# Nanobody interface on anaphase-promoting complex subunit 1

The most distinctive feature of this site is an exposed phenylalanine, held in an acidic loop between a methionine and a threonine. The target is anaphase-promoting complex subunit 1 (the sequence may be a single domain of it), part of the ubiquitin ligase that drives cells through mitosis. The binder is a nanobody. Everything below, structures and binding effects alike, is computed; nothing has been measured.

Target sequence: MAFRCKAQTLQVVDTEYSADAVEWCPVEGWHNILACGTYQLKKPESEPGQSRSEGSETPVRLGRLYLYSFEDQMFTPLTEIQRLEMVAILDLKWCHIPIAGRPVLGIANAQGVVKLAHLMGSE

Starting binder sequence: QVQLVESGGGLVQAGGSLRLSCAASGFTFSRQDMYWYRQAPGKEREWVAAISPDGSETEYADSVKGRFTISRDNAKNTVYLQMNSLKPEDTAVYYCYVNYWQKYWGQGTQVTVSA

Folding the sequences together gives this model.
Amino acid sequence: MAFRCKAQTLQVVDTEYSADAVEWCPVEGWHNILACGTYQLKKPESEPGQSRSEGSETPVRLGRLYLYSFEDQMFTPLTEIQRLEMVAILDLKWCHIPIAGRPVLGIANAQGVVKLAHLMGSE
Amino acid sequence: QVQLVESGGGLVQAGGSLRLSCAASGFTFSRQDMYWYRQAPGKEREWVAAISPDGSETEYADSVKGRFTISRDNAKNTVYLQMNSLKPEDTAVYYCYVNYWQKYWGQGTQVTVSA
């Protein structure tokens, strides 16, 4: 019997911004978690309410981090569990070991910063 | 914390109708599939109905098709089960269910259908 491999679309999710990074969590017990990093194509306009502690004189390209859960669900197996507004995301990597029992995500951004975030429960 | 609270159960004669409600909190309700399950005495919990996040897709167990209608109101974080043409075999505790990181069940509401 010959084996064949083909891709079929399971689900389509609109990230609103350009998606440029996805990473499944490698930590035992969390393998169904997918992180997705995005960025906006155009830079935001400066706004009066923006933080002045940023130190930047030009607006930084923005993005959004998505966390999804892949579950045995009838209609939407990939379900968004969190979204976080932040500076445009260039890359994502999970730590392969948990820290204090929690998965940790490394986030490289367009402002030359690496952020570490750990998974938290529901909002 | 995630909470699911069912209501609307009761005693009804065969052929009657009943509407169940499930008030949800502690998660982003409008982004989740929602489900009804039921458990009759001495039997395993069984799936009854499911509804997609925006309400555009529904599915039903064969035993309830054409008689039950699942719906949702995302402004009220509530999912409903309209049960028509009830039969004694529909007698069960009805549970609201969501899979949001973990599997969450309500405490259930009793539905009893008398002959």

Both chains are numbered sequentially from their first residue.

## The site and the starting binder

The phenylalanine is target Phe75. In the starting model, binder residues Asp33 (CDR1) and Ala50, Ser52, Glu57 and Glu59 (CDR2) gather around it. CDR3 covers a second patch: binder Asn99 meets target Glu71, Tyr100 meets Ile81, and Trp101 lies against Trp30, Ile81 and Leu119. At the edge, binder Arg31 pairs with target Glu80. Each variant below is compared with the running best, which at first is this starting binder.

## CDR1 and CDR2 around Phe75

Under Ile51→Leu/Glu59→Thr/Tyr100→Lys, predicted affinity for the target goes down. In the running best, binder Ile51 only grazes target Phe75, Glu59 packs against Met74 and Phe75, and Tyr100 covers Ile81 while its side chain bonds to that residue's backbone. The variant yields no reliable complex, so its new contacts are unknown. One plausible factor is lysine's charge, a poor match for the greasy side chain of Ile81. The running best is unchanged.

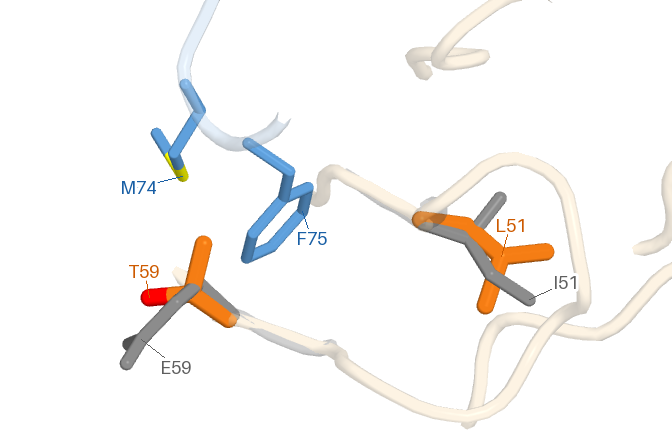
Glu59→Thr and Ile51→Leu near target Met74 and Phe75, laid onto the earlier design's pose, with old side chains gray, new ones orange and target residues blue. Dashes in these pictures mark polar contacts in a single prediction; the description keeps to bonds found in a majority of the models.

Under Asp33→Ser/Glu59→Tyr, the predicted affinity of this binder moves downward. Binder Asp33 starts with side-chain hydrogen bonds to the backbone of target Met74, Phe75 and Thr76, and to the Thr76 side chain. Serine is shorter, so it probably reaches fewer of these partners. No trustworthy pose shows what either replacement does, and their effects cannot be separated. The starting binder stays the running best.

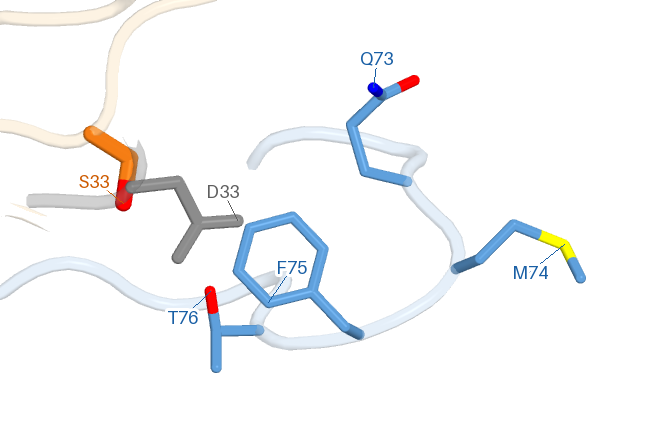
Asp33→Ser beside target Gln73, Met74, Phe75 and Thr76.

With Gly26→Ala/Asp33→Asn/Ser52→Asp installed, the nanobody is predicted to prove a superior binder. Residue 26 touches nothing steadily before or after. Asn33 keeps a side-chain bond to the Thr76 backbone and packs on Met74, while Asp52 trades Ser52's contact with Phe75 for light touches on Met74 and Thr76. The whole pose shifts, and binder Tyr35 and Tyr97 now reach target Glu71. Those new contacts may explain the gain, but no single replacement can claim it. All three are carried forward in the new running best.

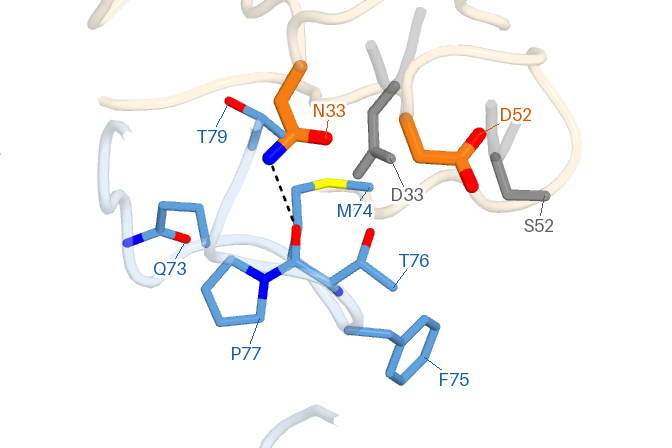
Asp33→Asn and Ser52→Asp facing target Gln73, Met74, Phe75, Thr76, Pro77 and Thr79.

## CDR3 and the Trp101 patch

Thr28→Gly/Arg31→Lys/Trp101→Met in the binder: predicted to be a far poorer binder than the running best. After the pose shift, binder Trp101 packs on target Leu67, Ile81, Gln82, Leu119 and Met120, and its backbone bonds to Asn32. Arg31 holds its salt bridge to Glu80, and Thr28 sits lightly nearby. The variant gives no dependable complex. Methionine lacks tryptophan's broad aromatic surface, which probably contributes, though three changes are mixed here. None is kept.

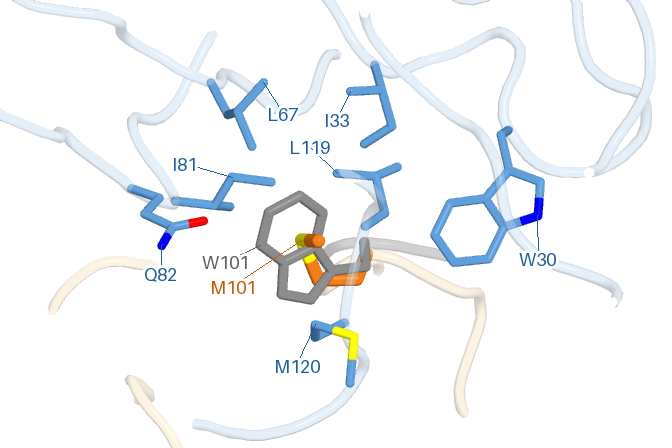
Trp101→Met among target Trp30, Ile33, Leu67, Ile81, Gln82, Leu119 and Met120.

Ile51→Leu/Trp101→Tyr is predicted to render the binder far less potent at binding the target. Ile51 makes only a glancing contact with target Met74, whereas Trp101 spans the same broad patch as before. Tyrosine is aromatic but smaller than tryptophan, so it probably fills less of that patch. Again the complex cannot be modelled with confidence, and the loss cannot be assigned to one position. The running best stands.

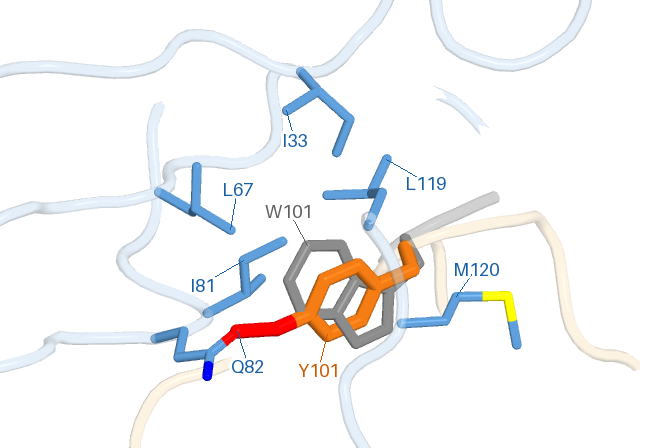
Trp101→Tyr against target Ile33, Leu67, Ile81, Gln82, Leu119 and Met120.

Under Asn99→Pro/Tyr100→Gly, predicted affinity for the target goes down sharply. In the running best, the Asn99 side chain bonds to target Asn32, Glu71 and the Phe70 backbone, while its own backbone bonds to Ser69. Tyr100 packs on Ile81, with backbone bonds to Asn32 and Ser69. No convincing pose survives the change. Glycine has no side chain with which to cover Ile81, a likely part of the problem; proline's share is unresolved. Neither replacement is kept.

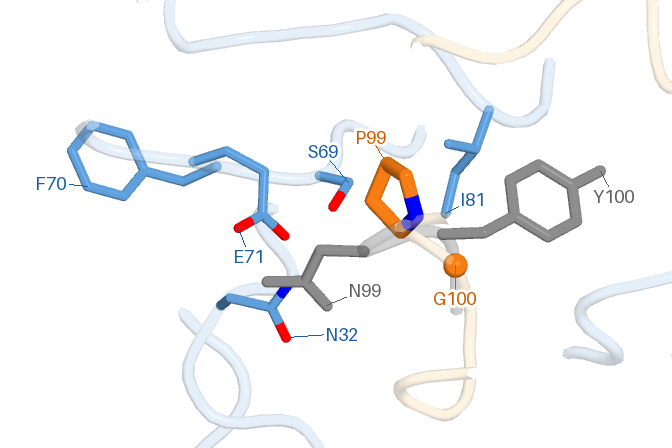
Asn99→Pro and Tyr100→Gly near target Asn32, Ser69, Phe70, Glu71 and Ile81.

## Glu57 and the flanks of CDR3

Under Glu57→Asp, the predicted affinity of this binder moves downward. Both side chains pack on target Phe75, so the listed contact does not explain the drop. Aspartate is one carbon shorter, and it may simply cover the ring less well. As the only change, it does isolate the effect to position 57. Glu57 remains in the running best.

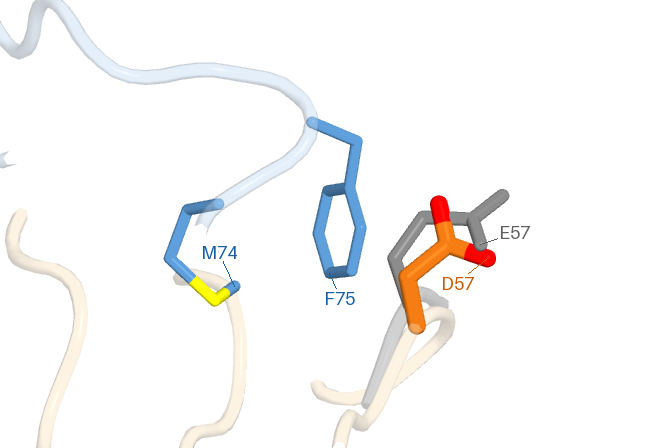
Glu57→Asp beside target Met74 and Phe75.

With Glu57→Gln/Tyr100→Gly/Gln102→Arg installed, the nanobody is predicted to prove an inferior binder. Gln57 keeps the contact with target Phe75, but Gly100 loses the packing on Ile81 and the backbone bond to Asn32. Binder Arg102 gives up Gln102's contact with Trp30 and lands near target Arg102. Repulsion between those two positive charges probably hurts, although the three effects remain entangled. The running best does not change.

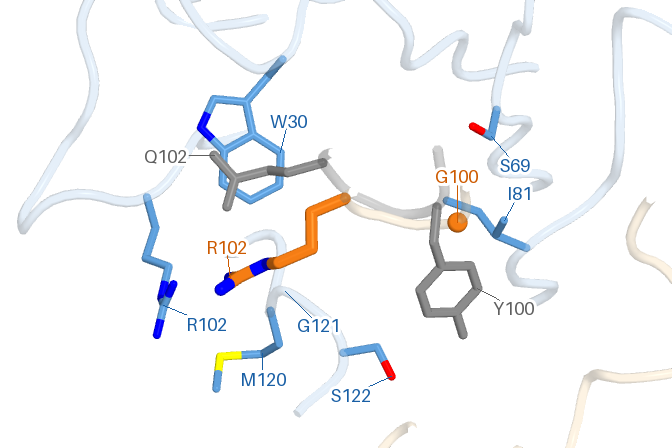
Tyr100→Gly and Gln102→Arg near target Trp30, Ser69, Ile81, Arg102, Met120, Gly121 and Ser122.

Asp52→Ser/Tyr100→Met in the binder: predicted to be about on par with the running best. Ser52 packs on target Phe75 again, where Asp52 only brushes Met74 and Thr76. Met100 preserves both the packing on Ile81 and the backbone bonds to Asn32 and Ser69. Methionine is probably long and greasy enough to stand in for tyrosine here. With no clear gain, the running best keeps Asp52 and Tyr100.

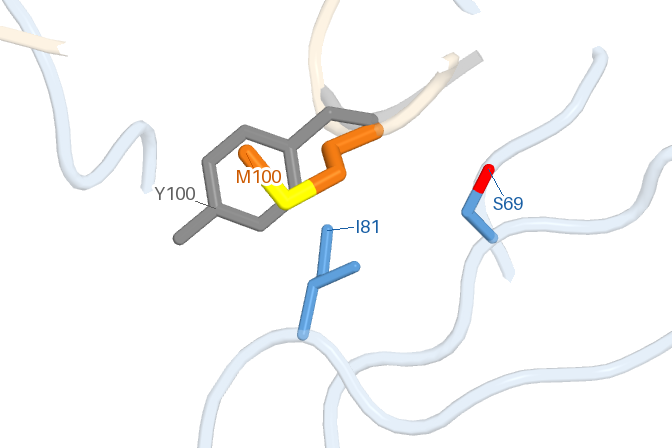
Tyr100→Met beside target Ser69 and Ile81.

Glu57→Met is predicted to render the binder neither more nor less potent at binding the target. The methionine packs on Phe75 just as the glutamate does, and binder Tyr37 picks up a hydrogen bond to target Gln73. A long, nonpolar side chain probably suits the phenylalanine ring about as well as the glutamate chain does. The replacement is not carried forward.

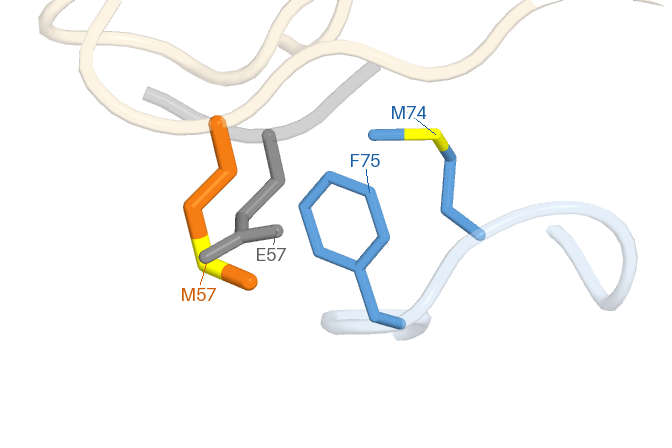
Glu57→Met beside target Met74 and Phe75.

## The Glu71 corner

Under Tyr97→Phe/Asn99→Ala, predicted affinity for the target goes up. Tyr97 gives up a hydrogen bond to target Glu71, and Phe97 packs against that residue instead. Ala99 drops the side-chain bonds of Asn99 but keeps the backbone bond to Ser69. Meanwhile, binder Lys103 forms a salt bridge with Glu71, and Tyr37 bonds to it too. The new pairing of opposite charges probably offsets the lost bonds. The two replacements are not separated, and both join the running best.

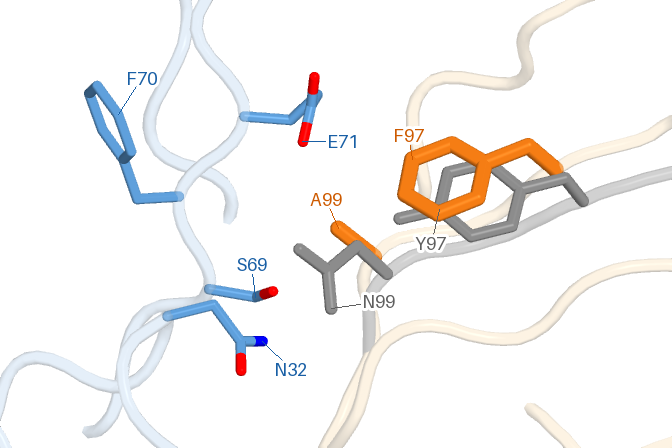
Asn99→Ala and Tyr97→Phe around target Asn32, Ser69, Phe70 and Glu71.

Under Asn33→Leu/Glu57→Arg/Gln102→Arg, the predicted affinity of this binder moves far downward. Asn33 had packed on target Met74 and bonded to the Thr76 backbone, Glu57 had packed on Phe75, and Gln102 had packed on Trp30 while bonding to the Gly29 backbone. No credible complex emerges. Leucine cannot replace the asparagine side chain's hydrogen bond, a likely contributor among three mixed changes. The running best is retained.

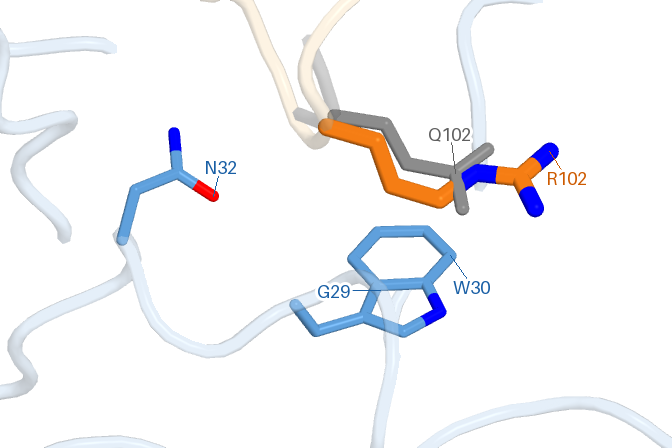
Gln102→Arg near target Gly29, Trp30 and Asn32.

With Glu59→Thr installed, the nanobody is predicted to prove a superior binder. Glu59 packs on target Met74 and Phe75; Thr59 keeps the Phe75 contact and adds a side-chain bond to the Gln73 backbone. Binder Tyr35 also gains bonds to the backbone of Glu71 and Asp72. The small, uncharged threonine probably fits closer to the loop. The same replacement appeared earlier in a weaker variant, but with two other changes and on a different background. Here it stands alone, earns the credit and is carried forward.

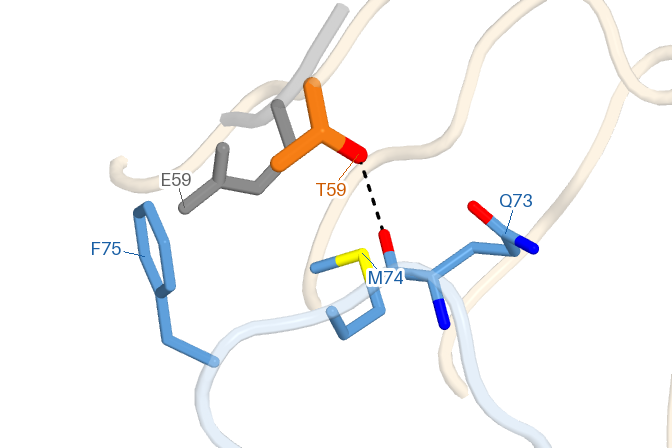
Glu59→Thr beside target Gln73, Met74 and Phe75.

## Tyr35, Gln102 and Trp101 together

Tyr35→Met/Glu57→Lys/Phe97→Leu in the binder: predicted to be a far poorer binder than the running best. Met35 still packs on target Glu71 but loses Tyr35's bonds to the Glu71 and Asp72 backbone. Lys57 keeps only the Phe75 packing, and Leu97 loses its steady hold on Glu71. Methionine's inability to replace the tyrosine hydroxyl's hydrogen bonding probably matters, but the blame is shared. None of the three is kept.

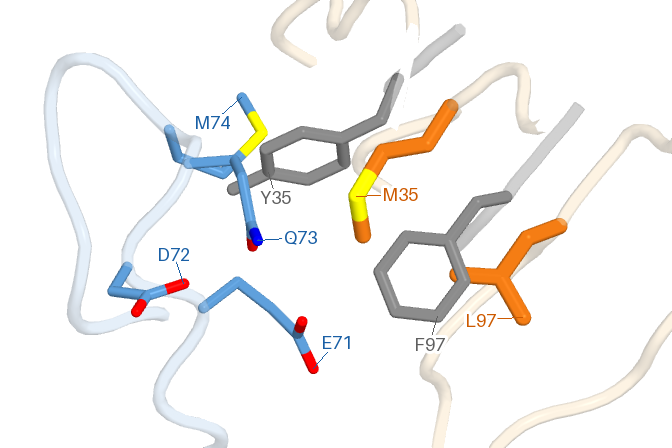
Tyr35→Met and Phe97→Leu near target Glu71, Asp72, Gln73 and Met74.

Gln102→Ile is predicted to render the binder less potent at binding the target. Isoleucine still packs on target Trp30, but the side-chain bond to the Gly29 backbone disappears. Because this is the only change, the loss belongs to position 102, and the missing polar group is its likely cause. Gln102 stays.

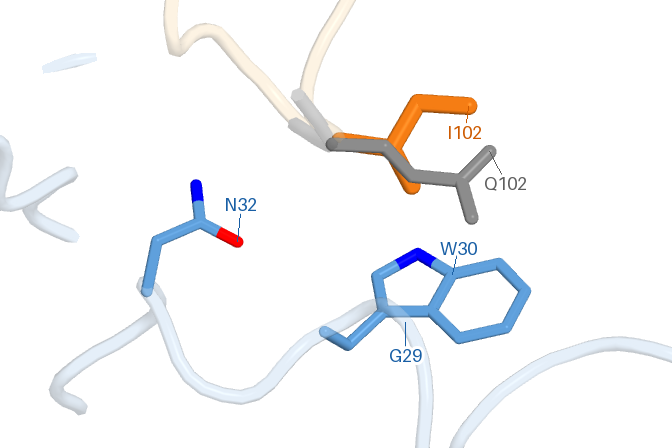
Gln102→Ile beside target Gly29, Trp30 and Asn32.

Under Ala26→Asn/Tyr35→Lys/Trp101→Leu, predicted affinity for the target goes down sharply. Residue 26 remains out of contact. Lys35 gains a salt bridge to target Glu71 but loses Tyr35's backbone partners. Leu101 touches only Ile81, where Trp101 also covers Leu67, Gln82, Leu119, Met120 and Gly121. Leucine's smaller surface probably accounts for part of the loss. The running best is kept.

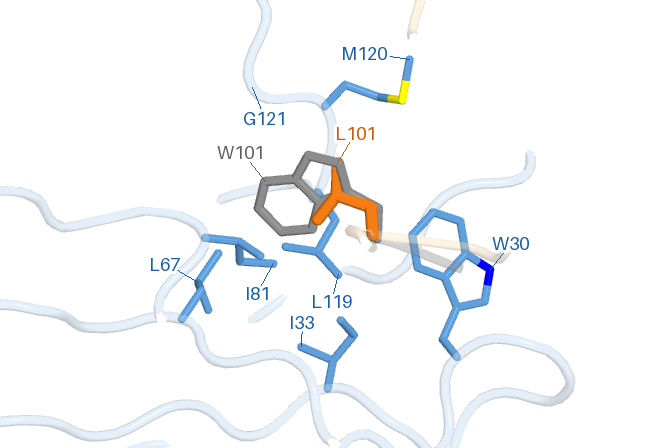
Trp101→Leu among target Trp30, Ile33, Leu67, Ile81, Leu119, Met120 and Gly121.

The overall best is therefore the starting binder with Gly26→Ala, Asp33→Asn, Ser52→Asp, Glu59→Thr, Tyr97→Phe and Asn99→Ala. It is predicted to bind far better than the start, with moderate confidence in its modelled interface.

Final binder sequence: QVQLVESGGGLVQAGGSLRLSCAASAFTFSRQNMYWYRQAPGKEREWVAAIDPDGSETTYADSVKGRFTISRDNAKNTVYLQMNSLKPEDTAVYYCFVAYWQKYWGQGTQVTVSA

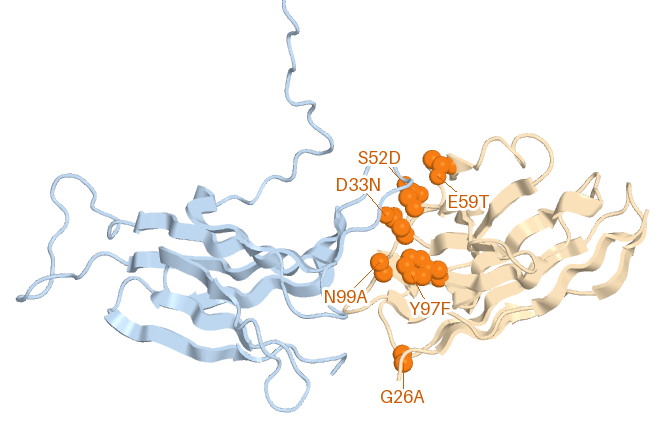
The whole final complex, with the target pale blue, the binder pale orange and the side chains that differ from the start shown as orange spheres.

## What this target wants from a binder

The predictions favor a large aromatic at binder position 101, spread over target Leu67, Ile81 and Leu119 to Gly121. Tryptophan is the safest choice: methionine, tyrosine and leucine all appear in much weaker variants, though always alongside other changes. Next to it, position 100 seems to need a side chain that covers Ile81. Tyrosine serves, methionine looks tolerable, and glycine or lysine is best avoided.

Around Phe75, the predictions favor a long side chain at position 57, either glutamate or methionine, over the shorter aspartate. Threonine at 59 is supported by a variant that isolates it. Asparagine at 33 suits the Thr76 backbone, although its benefit was never separated from its companions.

At Glu71, the favored arrangement combines Tyr35, Phe97, a small Ala99 and the positive charge of Lys103. Position 102 calls for glutamine, which can both pack on Trp30 and bond to the Gly29 backbone. Isoleucine loses that bond, and arginine risks a clash of charge with target Arg102.